The starting design is a 73-residue minibinder that lays two helices and a loop against MqsR, the toxin of a toxin-antitoxin system from Alphaproteobacteria.

Target: MAPHNPLAKVRALAADEEACSFFSPVLEELRTRKLDTDDLRAIIQTELGEAHFSKSEPTRRHHPTTVSDYYSIWVDDCADWMFLKLLVTGADVLVVTSFKKDIDR

Starting binder: QQQHQHQTFEEAMRELVARTRRAMAAVRRAGGEGERERERRVRREFDRGVMRIFARFGDPDEDGYPVPADAAA

Predicted complex (target, then binder):
């Protein structure tokens, strides 16, 4: 199984602070865990792999050009398995829509 | 002429990216004391803009898209 958004592109976008956007719940989760967006970008850039990928789903029925990829990854700084949900827009913005404890792990 | 008529999700995203790039370039061109703080504000406004576009063009999913803080009531 391969992610809908190519991981090489996701990693390249994560390296560029200006190409990334984070939903408010993601920012709040990072703050609660005493992390910042630089930390999350680094995880995506250097640690995220195809072994962590679980599935793809259309982001919404009304956004036919975006597909969300779901990942589960152990994050040492969180001491948790973390659910990570992200997509890439046609404007080449990496959008992280979820980052939270993966309760299925 | 109403700018948001017939606008698609991807058109809105491209316009937001273009506006953000122009705002950032202007901040960097002006430079000076406080440049990094002004850059951070531009980036925060970008994040809020992205969330508003998603809220405008989509239904909430089980994760619940956040409502932008200035739109919350």
């Amino acid at each position: 199984m391969a992610p809908h958004n190519p991981l090489a592109k996701v990693r390249a976008l994560a390296a560029d602070e200006e190409a990334c956007s984070f939903f408010s719940p993601v920012l709040e989760e990072l703050r609660t865990r005493k992390l910042d967006t630089d930390d999350l970008r680094a995880i995506i850039q250097t640690e995220l792999g195809e072994a962590h990928f679980s599935k793809s789903e259309p982001t919404r029925r009304h956004h036919p050009t975006t597909v969300s990829d779901y990942y589960s990854i152990w994050v040492d700084d969180c001491a948790d398995w973390m659910f990570l949900k992200l997509l890439v827009t046609g404007a080449d913005v990496l959008v992280v829509t979820s980052f939270k404890k993966d309760i299925d792990r | 002429q109403q700018q948001h008529q017939h606008q698609t999700f991807e058109e809105a995203m491209r316009e937001l990216v273009a506006r953000t790039r122009r705002a950032m370039a202007a901040v960097r061109r002006a430079g000076g004391e406080g440049e990094r703080e002004r850059e951070r504000r531009v980036r925060r406004e970008f994040d809020r803009g992205v969330m508003r576009i998603f809220a405008r063009f989509g239904d909430p999913d089980e994760d619940g898209y956040p409502v932008p803080a200035d739109a919350a009531a």

On the binder's first helix, F9 and M13 rest against target T89. On the second, F46, V50, M51 and F54 cover a surface that includes target S21, F23, L87, V93 and V95, while R43 pairs with target E17 and D47 hydrogen-bonds to S21 and the F22 backbone. The following loop reaches target F23, P25 and K85.

All structures and binding effects here are model predictions, and experiments might show otherwise. Substitutions are always in the binder, and each variant is compared with the parent, the best design so far.

## Positions 46 and 58

Q: What follows from F to W at position 46 with G to L at position 58?

A: A predicted gain, making this the new parent. W46 keeps the contacts with target S21 and V93 and adds C20, whose backbone it hydrogen-bonds, as phenylalanine's ring cannot. In the loop, L58 meets target T59 and R60, where glycine only grazed H63. The binder also shifts, losing its F9 contact with target H63 and its E10 hydrogen bond to T65, so the credit cannot be divided.

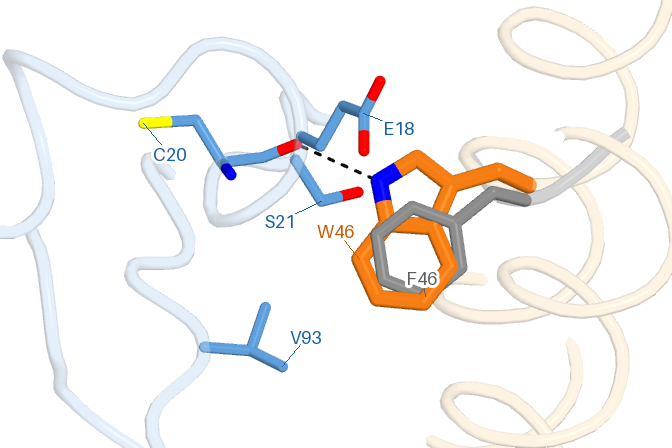
F46W near target C20, S21 and V93, with the old side chain gray, the new one orange and target residues blue. The close-ups each come from a single predicted structure, whose polar contacts are dashed; a bond that most other predictions lack is treated as absent in the text.

## Position 54

Q: How does F to L at position 54 fare?

A: Predicted affinity decreases sharply, and the parent stays. F54, on the second helix, fits against target F23, L87 and V95; with leucine, the binder cannot be placed reliably. A smaller, branched side chain probably fills this hydrophobic patch poorly.

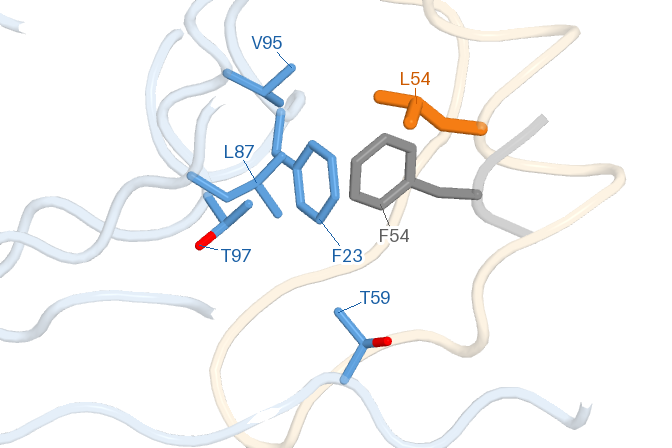
F54L near target F23, L87 and V95.

## Positions 54 and 60

Q: What about F to Y at position 54 with P to D at position 60?

A: This is a far poorer predicted binder and is discarded. Its placement is uncertain. Tyrosine may force a hydroxyl into the greasy patch around F54, though replacing P60, a loop residue without steady target contact, could also matter.

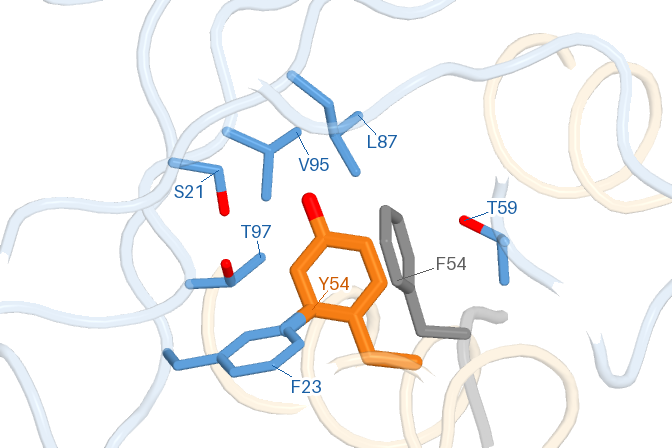
F54Y near target F23, L87 and V95.

## Positions 59 and 61

Q: What does D to N at both positions 59 and 61 do?

A: The modelled interface improves, and both substitutions carry forward. N59 lies against target R60, whereas D59 only brushed H62. Position 61 has no steady partner in either parent or variant. The loop sheds negative charge, but the contacts leave the gain largely unexplained.

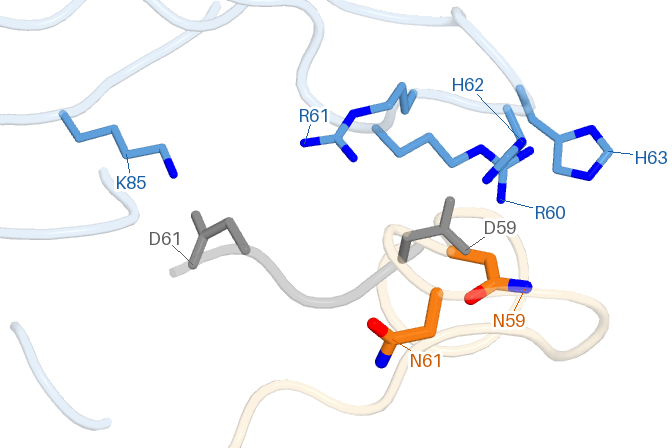
D59N and D61N near target R60, H62 and K85.

## Positions 24 and 70

Q: Where does M to W at position 24 with D to E at position 70 lead?

A: Predicted affinity is about unchanged, so the parent stays. On the first helix, W24 meets target E17 and E18, where methionine only skimmed E18. Binder R28 gains a salt bridge to E17, and the formerly free position 70 grazes target S24. An aromatic ring may gain little from acidic neighbours.

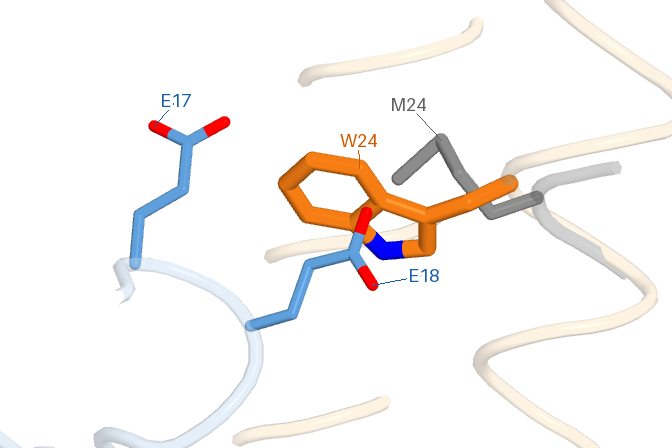
M24W near target E17 and E18.

## Positions 59 and 60

Q: How do N to H at position 59 and P to M at position 60 compare with the parent?

A: The modelled interface holds level, and neither is kept. H59, replacing a simple contact with target R60, hydrogen-bonds to R60 through its backbone and also to H63. M60 reaches target T59, and binder P66 meets R60. These extra contacts bring no evident benefit.

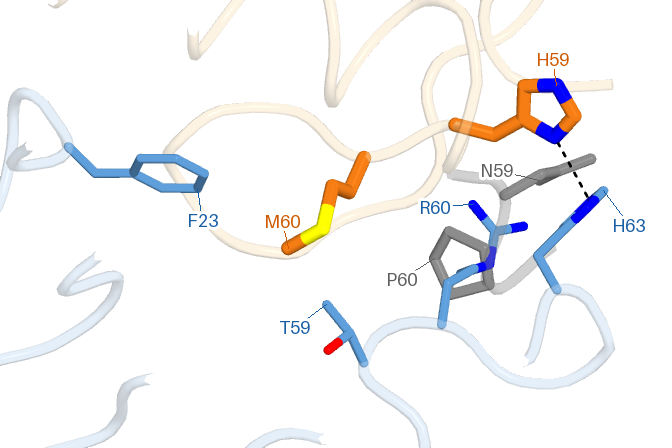
N59H and P60M near target T59, R60 and H63.

## Positions 36 and 46

Q: What comes of R to A at position 36 with W to F at position 46?

A: A predicted loss, so the variant is dropped. Position 36 has no steady target contact either way. F46 still touches target S21 and V93 but gives up C20 and its hydrogen bond, and binder E10 leaves target T89. This suggests that tryptophan matters, although an indirect effect of A36 remains possible.

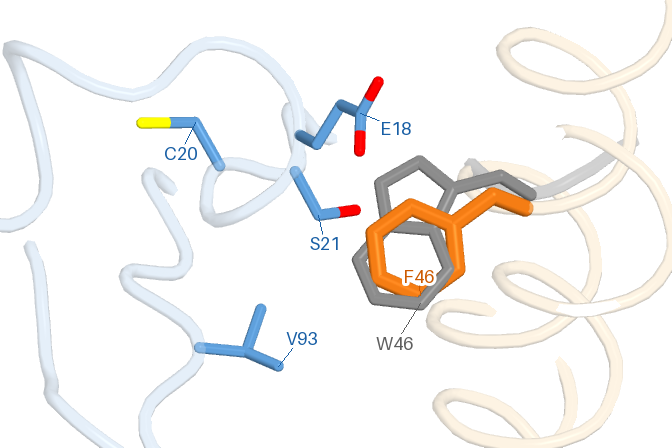
W46F near target C20, S21 and V93.

## Positions 13 and 58

Q: What happens with M to E at position 13 and L to A at position 58?

A: Predicted binding scarcely moves, and the parent stands. E13 trades methionine's contact with target V93 for A91 and hydrogen-bonds to T89. A58 loses target R60 and only grazes H63. Binder F54 gains target T89, while F9 and E10 lose contacts around T66, T89 and G90. Gains and losses may cancel.

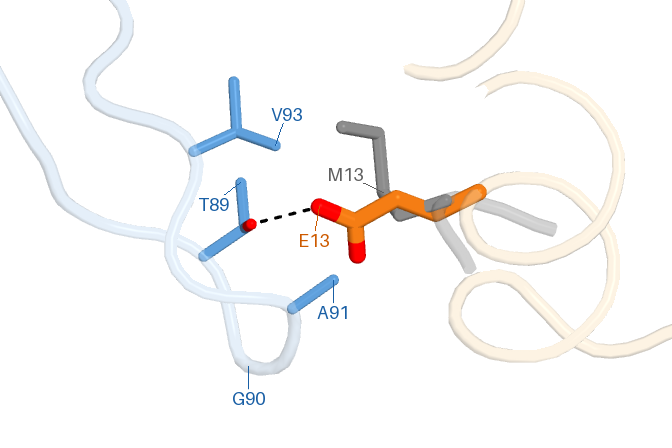
M13E near target T89, A91 and V93.

## Positions 43 and 59

Q: What is the effect of R to K at position 43 with N to D at position 59?

A: There is no real predicted change, and neither is adopted. K43 forms a salt bridge with target E17 in place of arginine's hydrogen bond to its backbone, so either long, basic residue seems to suit this acidic spot. D59 has less contact with target R60 than asparagine had.

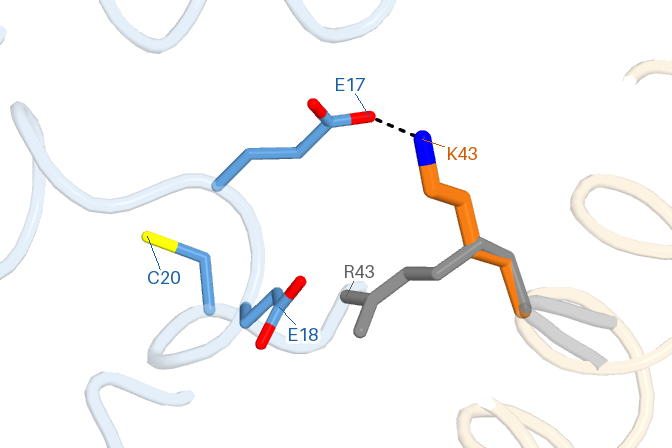
R43K near target E17.

## Positions 43 and 62

Q: And R to N at position 43 with E to T at position 62?

A: The modelled interface deteriorates severely, leaving the parent in place. No dependable binding position emerges. Short, neutral asparagine may fail to hold target E17 as arginine does. Binder E62 had only brushed target H62, but its replacement cannot be ruled out as a cause.

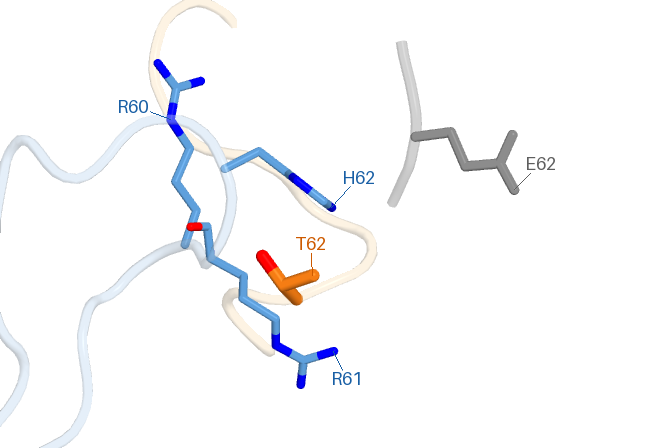
E62T near target R60, R61 and H62, with the variant laid onto the parent's pose.

## Positions 43 and 47

Q: How does R to K at position 43 do alongside D to I at position 47?

A: A large predicted loss results, and the variant is set aside. K43 still pairs with target E17, but I47 cannot make aspartate's hydrogen bonds to S21 and the F22 backbone. The binder shifts, and its V50 leaves target V95. Since lysine was tolerated earlier, isoleucine is the likelier cause.

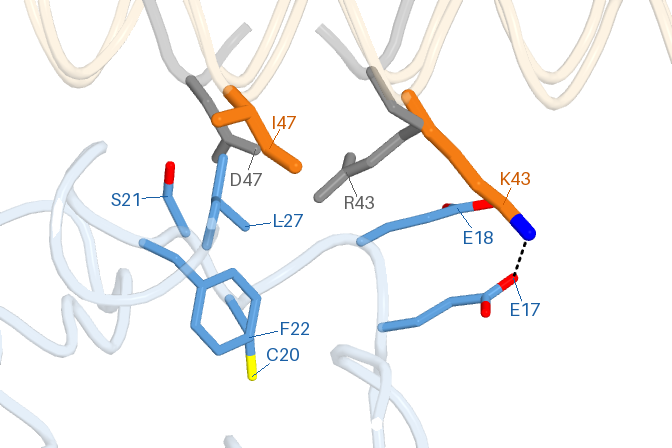
D47I and R43K near target E17, S21 and F22.

## Position 60

Q: What does P to F at position 60 bring?

A: A better predicted binder, which becomes the parent. Proline only grazed target R60, whereas phenylalanine lies against F23, T59 and R60. Binder P66 also meets R60, and V67 gains a backbone hydrogen bond to it. A broad ring plausibly spans this surface better than the methionine tried earlier.

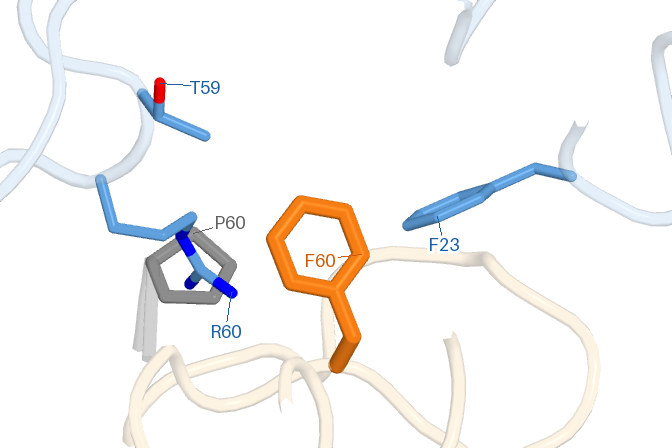
P60F near target F23, T59 and R60, with the old binder laid onto the new pose.

## Position 59

Q: What about N to E at position 59?

A: Predicted affinity stays much the same, so N59 remains. A salt bridge to target R60 replaces a backbone hydrogen bond to that residue. The exchange appears even, in keeping with the variety of polar residues tolerated here.

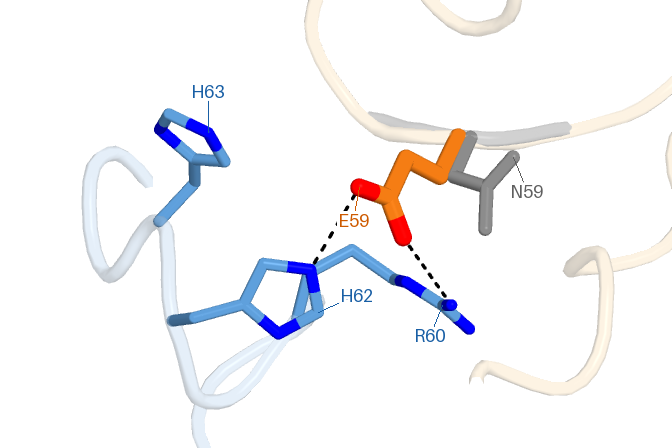
N59E near target R60.

## Positions 43 and 47

Q: What follows from R to F at position 43 with D to N at position 47?

A: Predicted affinity decreases, and the parent is retained. N47 preserves the hydrogen bonds to target S21 and F22. F43 touches F22 but abandons the E17 backbone, and binder P66 loses target R60. Removing the basic residue is the more obvious suspect, though removing aspartate's charge could contribute.

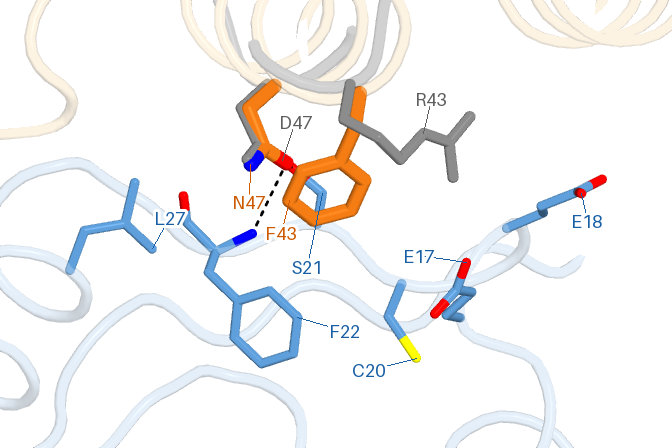
D47N and R43F near target E17, S21 and F22.

## Positions 13 and 14

Q: How do M to I at position 13 and R to F at position 14 fare?

A: This is a much poorer predicted binder and goes no further. In the parent, M13 touches target T89 and V93, and R14 touches A91; the variant has no trustworthy placement. Branched isoleucine or bulky phenylalanine may fit badly where flexible side chains sat.

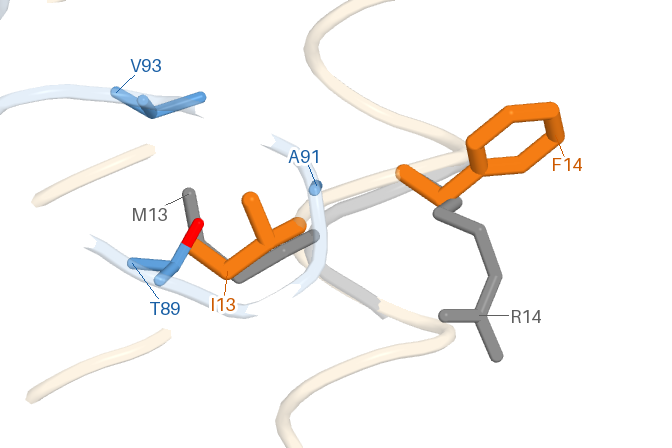
M13I and R14F near target T89, A91 and V93, with the variant laid onto the parent's pose.

## Positions 10 and 64

Q: What happens with E to R at position 10 and G to Y at position 64?

A: The modelled interface deteriorates greatly, and both are rejected. The binder's position becomes uncertain. E10 had accepted hydrogen bonds from the backbone of target G90 and A91, a role arginine's side chain cannot fill. Tyrosine might also crowd the loop, where glycine skimmed target F23 and P25.

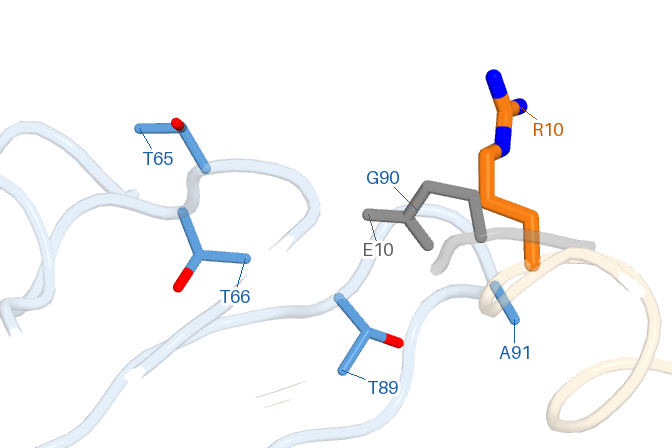
E10R near target T89, G90 and A91.

## What the target wants

The best design combines W46, L58, N59, F60 and N61, and is a far better predicted binder than the start.

Final binder: QQQHQHQTFEEAMRELVARTRRAMAAVRRAGGEGERERERRVRREWDRGVMRIFARFLNFNEDGYPVPADAAA

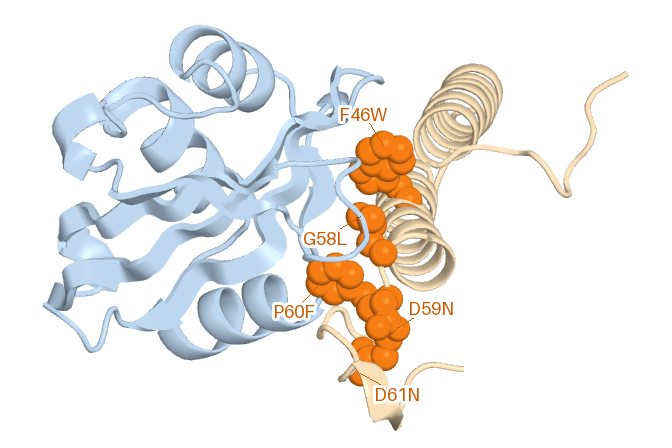
The final complex, with the target pale blue, the binder pale orange and side chains that differ from the start as orange spheres.

The predictions favor an aromatic core on the binder: phenylalanine at 54 against target F23, L87 and V95, phenylalanine at 60 across F23, T59 and R60, and probably tryptophan at 46 to reach the C20 backbone. V50 and M51 complete this surface.

Around it, they favor a long, basic residue at 43 for target E17, a small hydrogen-bonding residue such as aspartate at 47 for S21 and F22, and glutamate at 10 for the G90 and A91 backbone, though these preferences rest on paired substitutions. Position 59 accepts several polar residues.

They argue against leucine at 54 and, less directly, against tyrosine there, a neutral residue at 43, a hydrophobic one at 47, arginine at 10, and I13 together with F14. Extra contacts alone do not guarantee a predicted gain.